# Reviewing a nanobody against 7,8-dihydroneopterin aldolase

This site on 7,8-dihydroneopterin aldolase from Bacillaceae poses a problem of mixed chemistry. Its mostly helical surface sets hydrophobic side chains among acidic, basic and neutral polar ones, so a binder must cover nonpolar patches while compensating polar groups for the water they lose.

Target sequence: MDKIHVKGMKFYGYHGLYPEENKLGQRYIVHLTIETDLSKAGKTDHMDNSIDYGRIYEVTKEIVEGRARKLVEALAEDIASQLFHAFPTINGINVEIEKPEAPIPGQFDAVGVEIYRENPL

Starting nanobody: EVKLVESGGGLVQPGGSLRLSCAASGSLSDFFIVGWYRQTPGKQRDLVADILSRGSTYYGDSVKGRFTISRDNTKNTVYLQMNSLKPEDTAVYYCYGTLFEGQEYWGQGTQVTVSS

Co-folded model of the target and the binder:
Amino acid sequence: MDKIHVKGMKFYGYHGLYPEENKLGQRYIVHLTIETDLSKAGKTDHMDNSIDYGRIYEVTKEIVEGRARKLVEALAEDIASQLFHAFPTINGINVEIEKPEAPIPGQFDAVGVEIYRENPL
Amino acid sequence: EVKLVESGGGLVQPGGSLRLSCAASGSLSDFFIVGWYRQTPGKQRDLVADILSRGSTYYGDSVKGRFTISRDNTKNTVYLQMNSLKPEDTAVYYCYGTLFEGQEYWGQGTQVTVSS
């Protein structure tokens, strides 16, 4: 399956189980891999046959910078679900969310989740 | 229970204008995406325009520059201002929306006919 990548989208959000996460917020990094057929867009050179990266970014931004979720797993589900609604031609979405500043003792670059969802529509 | 109800469709000459309205029976502020699709007979629904909860808009290429979408959460209504209408815009226009929880809703559709 052909893929669109939107990597390293950086946001500031207030998600988490700890009150200090909800009050102070932290950085979130989102990586998307979107599975969709790109052959028609490639053959016709028409945007109507493809998916706008800018719109993907805007949908993701409003979710991550919007209503706080307790778990990043729920945040990832929200992103996948709303992208399927915004772009029904998407076949599948891989969502990776990193929390480089999570309040966990230890030395790491980031913690996070990665999910894959097929379009249920 | 949430319902979306379209109005404002009709017959208009090429170059004319129409404004479609979509009234939400619940609170429009519960919707993450609201917008409009259109369908001609024998074809799939095409995205016309949508608007996100914080006001970011998106338009299909064939209507960009001619149509304007807006949402008024205090009136629980989404508007589609359609200017410079062409015969190709003839379709049934469906209001569409998703809640933040992902549940989607569709209106019953309103006919727009652009004919000389």

All structures and outcomes here come from prediction, with no affinity measured. Numbering runs sequentially along each chain, not by an antibody scheme. Each variant is built on the best design so far, called the reference.

## S53I, T57Q and F100M

Binder S53 in CDR2 hydrogen-bonds to target E62, T57 grazes target R55, and F100 in CDR3 skims target R67, D78 and Q82. Mutating all three is predicted to strengthen binding, and the variant becomes the reference. Binder I53 and S56 make backbone hydrogen bonds to target E62, while Q57 and M100 remain peripheral. CDR2 may sit better, though no mutation can be credited alone.

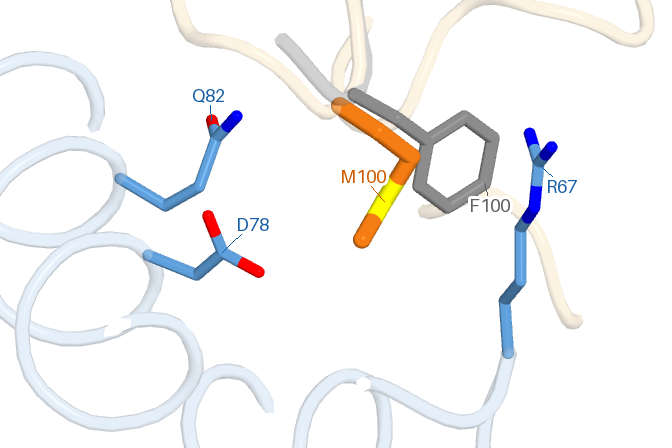
F100M beside target R67, D78 and Q82, with the old side chain gray, the new one orange and target residues blue. Only one of the repeated predictions is pictured each time, with dashes for its possible hydrogen bonds; a bond that most other predictions lack is treated as absent in the text.

## L52M, Y96R and E101Y

Binder L52 in CDR2 lies against target R55, E58, V59 and E62. In CDR3, Y96 hydrogen-bonds to the backbone of target H85, and E101 has no steady partner. The variant scores below the reference. R96 adds a bond to target H85, but M52 leaves target R55, and CDR1 loses packing against target V59 and A86. The lost packing may outweigh the gains.

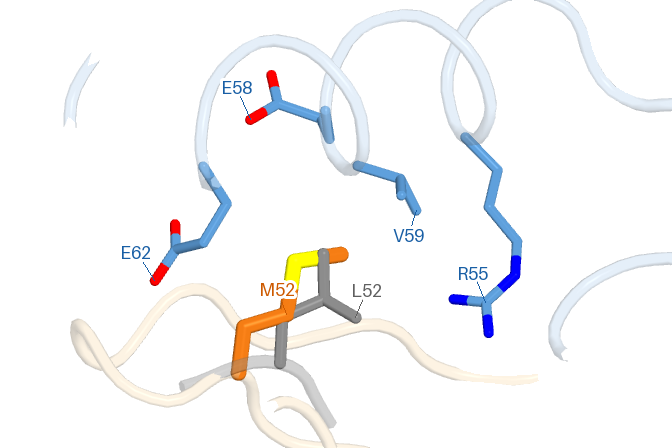
L52M with target R55, E58, V59 and E62.

## L52I, I53Y and E101Y

These mutations replace the binder's well-packed L52, its unengaged E101, and I53, whose backbone bonds to target E62. The variant is predicted to bind far worse and has no reliable placement. Altered branching next to a bulky tyrosine may spoil the fit of CDR2.

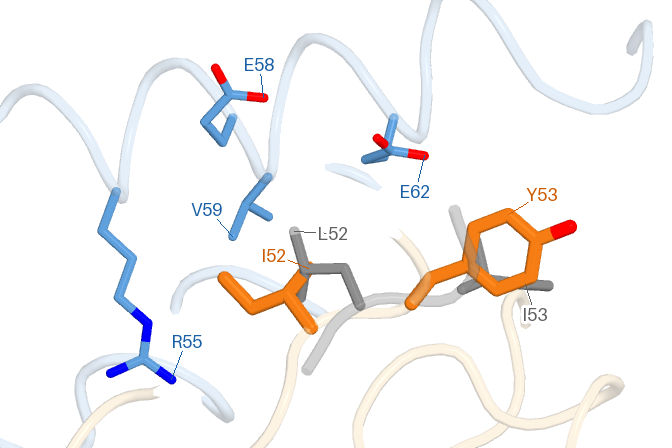
L52I and I53Y with target R55, E58, V59 and E62.

## L52D, Y58S and E104Y

Binder L52 covers the patch around target V59, Y58 in CDR2 rests on target D52 and R55, and E104 in CDR3 hydrogen-bonds to target H85. Replacing them is expected to hurt greatly, and no dependable pose emerges. An aspartate facing target E58 and E62 plausibly trades packing for repulsion.

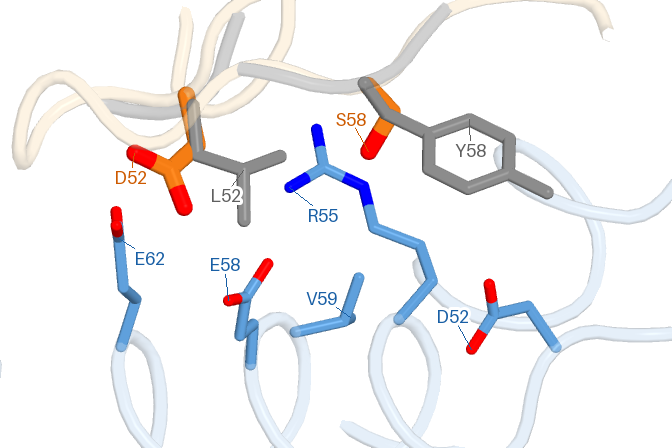
L52D and Y58S, laid onto the reference pose, near target D52, R55, E58, V59 and E62.

## R54T, S56E and G102F

In CDR2, R54 contacts target E62 and E65, and S56 bonds to target R55 and E62. The backbone of G102 in CDR3 bonds to target H85. The variant is far inferior by the score, with an uncertain binding mode. The glutamate may repel target acids, and phenylalanine may not fit where glycine does.

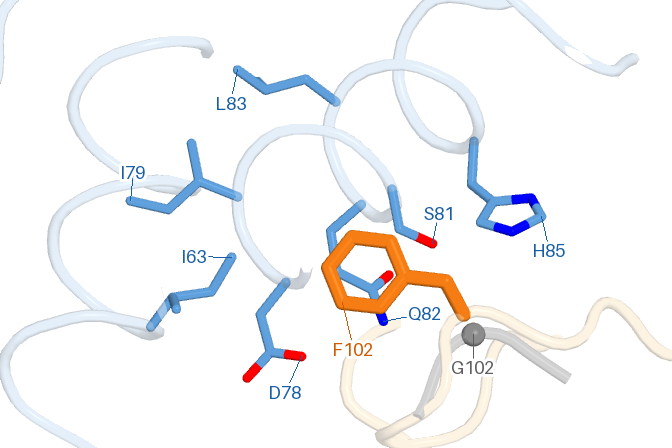
G102F, laid onto the reference pose, among target residues including D78, S81, Q82 and H85.

## I33L, I53L and Y58N

Binder I33 in CDR1 packs against target A86, I53 bonds to target E62, and Y58 covers target D52 and R55. The mutations are predicted to weaken binding. L53 keeps its backbone bond, but L33 only brushes target A86 and N58 loses target D52. Thinner packing probably costs more than a new salt bridge from binder R54 to target E62 returns.

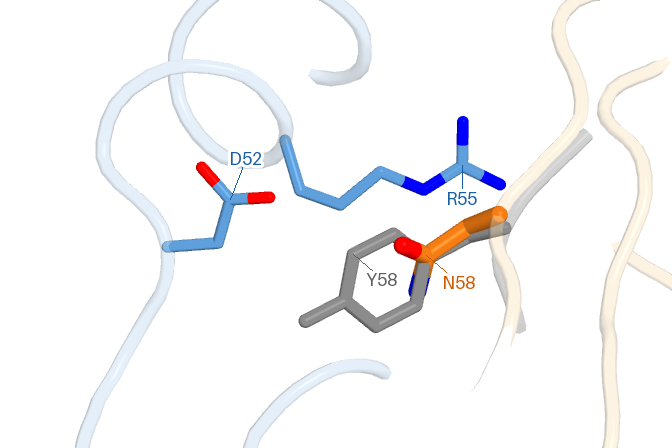
Y58N with target D52 and R55.

## I33K and I53R

Basic residues replace the binder isoleucines that contact target A86 and E62. The variant scores far below the reference and cannot be placed with confidence. Burying a lysine against alanine is one possible penalty.

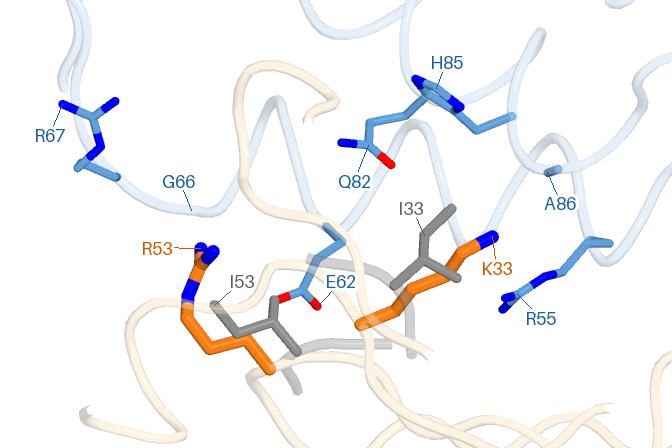
I33K and I53R with target residues including E62, R67, H85 and A86.

## Y58D and M100L

Binder Y58 rests on target D52 and R55, while M100 lightly touches target D78 and Q82. Predicted binding is much worse, and the pose is unresolved. Losing the ring and placing an acid near target D52 could both contribute.

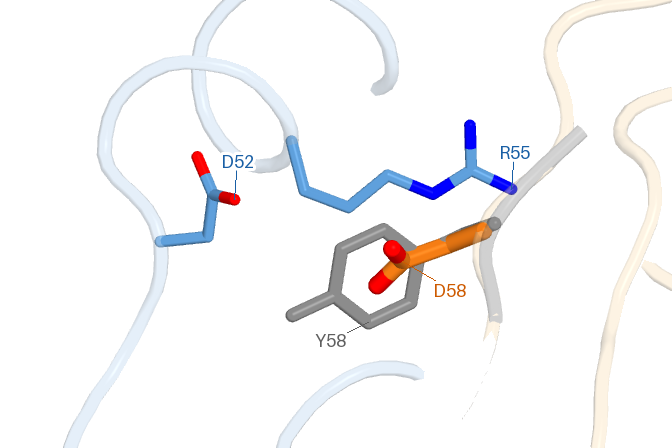
Y58D, laid onto the reference pose, with target D52 and R55.

## F32L, D50N and G102A

Binder F32 in CDR1 packs against target V59, E62, I63 and Q82. D50 in CDR2 forms a salt bridge with target R55, and G102 bonds to target H85. This variant is superior by the score and becomes the reference.

The pose shifts. N50 hydrogen-bonds to target R55 and the backbone of target H85 and A86, A102 packs against target Q82, and L32 keeps its predecessor's partners except target V59. Binder I33 gains target Q82 and H85, and framework L47 reaches target P88, although CDR2 loses several contacts with target E62. The smaller leucine may permit the shift, while asparagine can donate hydrogen bonds that aspartate cannot.

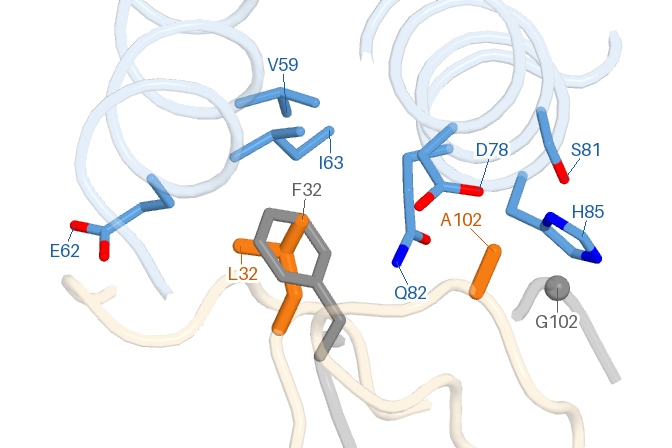
F32L and G102A with target residues including V59, E62, I63, Q82 and H85.

## N50Q and Y58F

Binder N50 links target R55 with H85 and A86, and Y58 now lies against target R55 and F87. These conservative mutations are expected to hurt. Q50 loses the backbone bond to target A86, and F58 loses target F87. The longer amide may fit less precisely, though the missing hydroxyl could also matter.

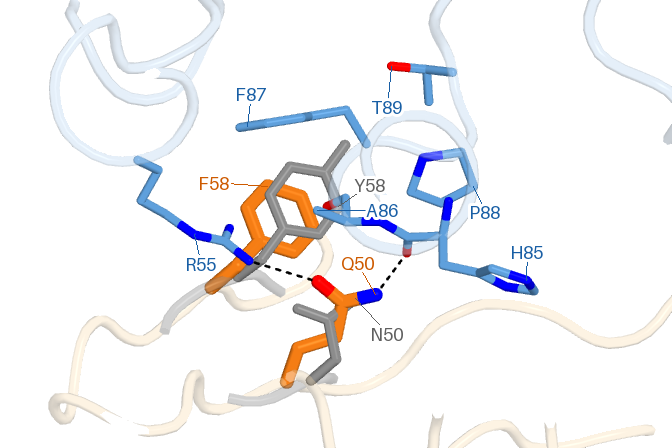
N50Q and Y58F with target residues including R55, H85, A86 and F87.

## I33L, T98Y and A102Y

Binder I33 packs against target Q82, H85 and A86. In CDR3, T98 hydrogen-bonds to target Q82 and A102 rests against it. The variant falls far below the reference in score and lacks a credible pose. Two tyrosines probably crowd this closely fitted patch.

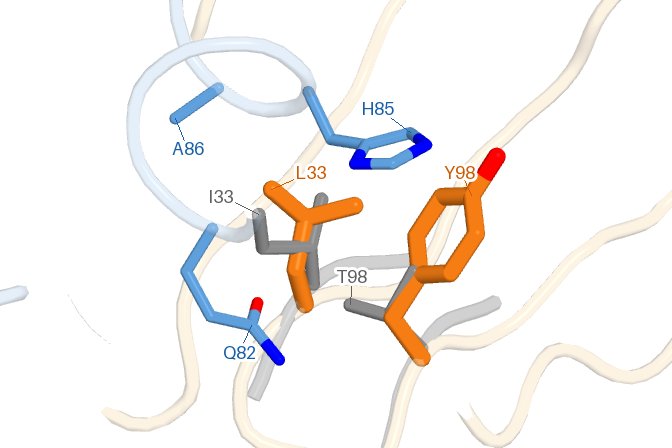
I33L and T98Y with target Q82, H85 and A86.

## I33V, N50G and L52Y

Binder I33 and N50 both engage target H85 and A86, while L52 covers target R55, E58 and V59. The mutations are predicted to weaken binding sharply, leaving no trustworthy pose. Reduced packing, the lost amide and an oversized ring are all plausible causes.

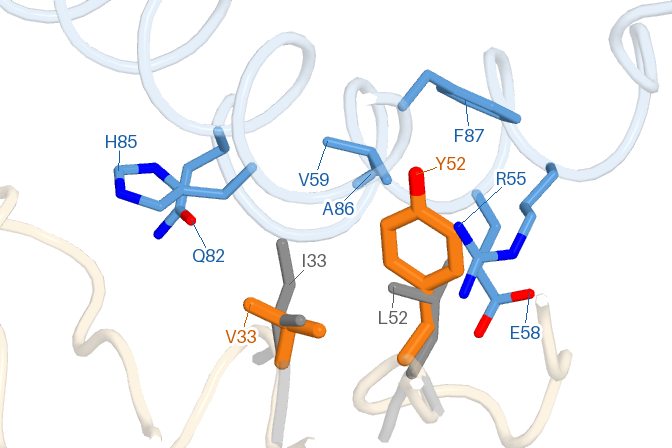
L52Y and I33V, laid onto the reference pose, near target residues including R55, V59, H85 and A86.

## V34M and L99D

Binder V34 in CDR1 has no steady target contact, and L99 in CDR3 bonds through its backbone to target Q82. The variant is predicted to bind better and becomes the reference. M34 stays off the interface, and D99 keeps the backbone bond. Framework K64 trades a hydrogen bond for a salt bridge with target D48, and binder I33 loses target Q82. These contacts do not clearly explain the gain.

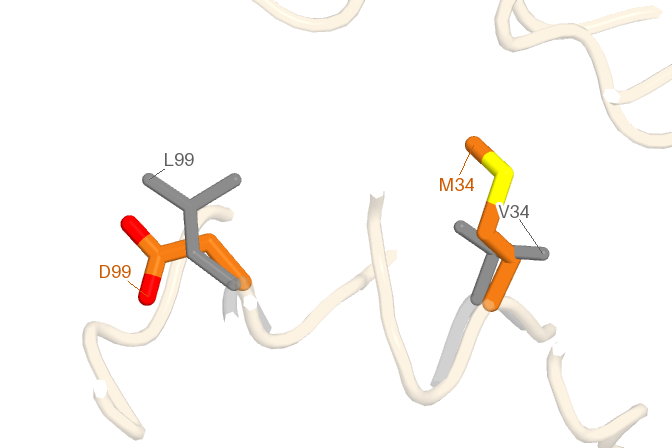
L99D and V34M, with no target residue close enough to draw.

## R54K, Y96W and D99S

Binder R54 forms a salt bridge with target E62, Y96 bonds to the backbone of target H85, and D99 bonds to target Q82. The result is inferior by the score. S99 keeps its bond, but K54 contacts only target E58 and W96 only packs against target H85. Binder E104 also loses its bond to that histidine, so lost polar contacts are a likely cause.

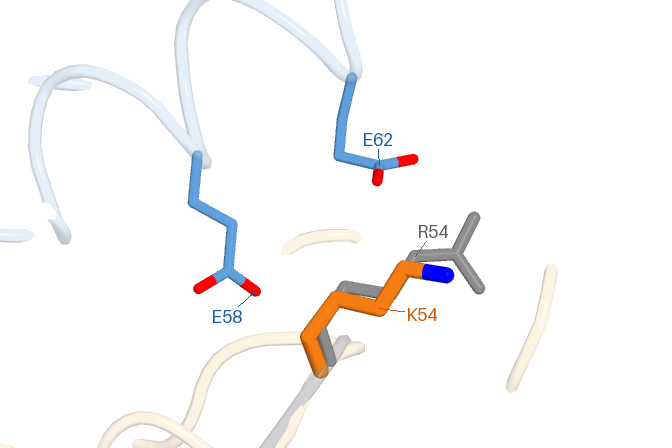
R54K with target E58 and E62.

## N50D, M100F and A102G

Three binder positions revert to their starting residues. In the reference, N50 bonds to target R55 and A86, M100 contacts target E62 and R69, and A102 packs against target D78 and Q82. Reversion is expected to hurt badly, and no convincing pose remains. Since the starting design accommodates these residues, their value probably depends on the other mutations.

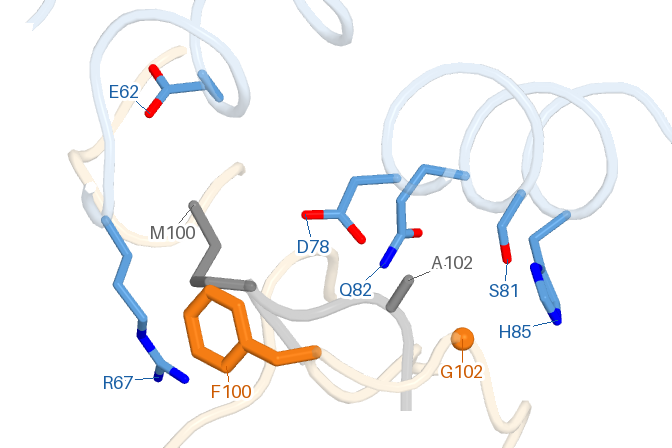
M100F and A102G with target residues including E62, R67, D78 and Q82.

## I51P, G55T and Y58D

In CDR2, I51 and Y58 only graze target R55, and G55 has no steady contact. The variant scores far below the reference. D58 gains a salt bridge with target R55, but binder L52 and S56 each lose a contact with that arginine, and I53 leaves target E62. Adding proline and removing glycine may distort the loop.

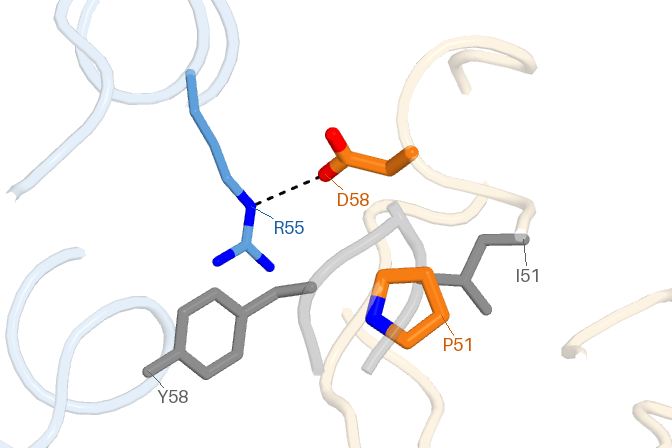
Y58D and I51P beside target R55, with the old binder laid onto the new pose.

## F32L, V34M, D50N, S53I, T57Q, L99D, F100M and G102A

The best design is the V34M and L99D variant, which carries all eight of these mutations. It is predicted to bind far better than the start, with a confidently modelled interface.

Final sequence: EVKLVESGGGLVQPGGSLRLSCAASGSLSDFLIMGWYRQTPGKQRDLVANILIRGSQYYGDSVKGRFTISRDNTKNTVYLQMNSLKPEDTAVYYCYGTDMEAQEYWGQGTQVTVSS

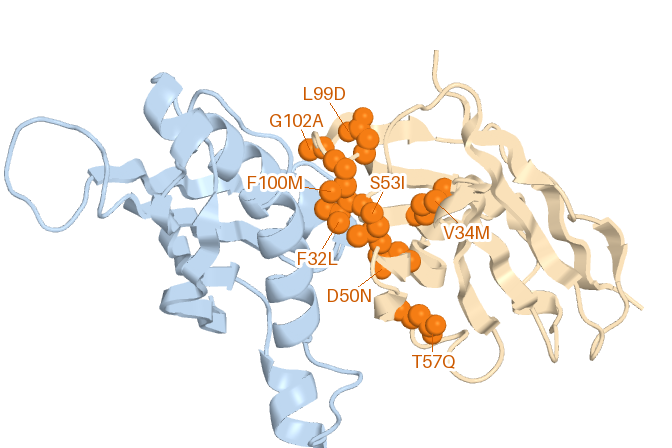
The final complex, with the target pale blue, the binder pale orange and side chains that differ from the start as orange spheres.

The predictions favor moderately sized aliphatic side chains on the nonpolar patches: binder L32 against target I63, I33 against target H85 and A86, and L52 against target V59. They also favor closely matched polar groups, with N50 linking target R55 to the A86 backbone, S56 bonding to target R55, and R54 pairing with target E62. In CDR3, small T98 and A102 suit target Q82, while Y96 and E104 hydrogen-bond to target H85. Binder D61, K64 and E101 add salt bridges to target K40, D48 and R67, respectively.

The predictions disfavor variants with charge at binder positions 33 or 52, aromatic bulk at 52, 53, 98 or 102, proline at 51, or a replacement for Y58. Because the mutations come in groups, each of these preferences remains an inference.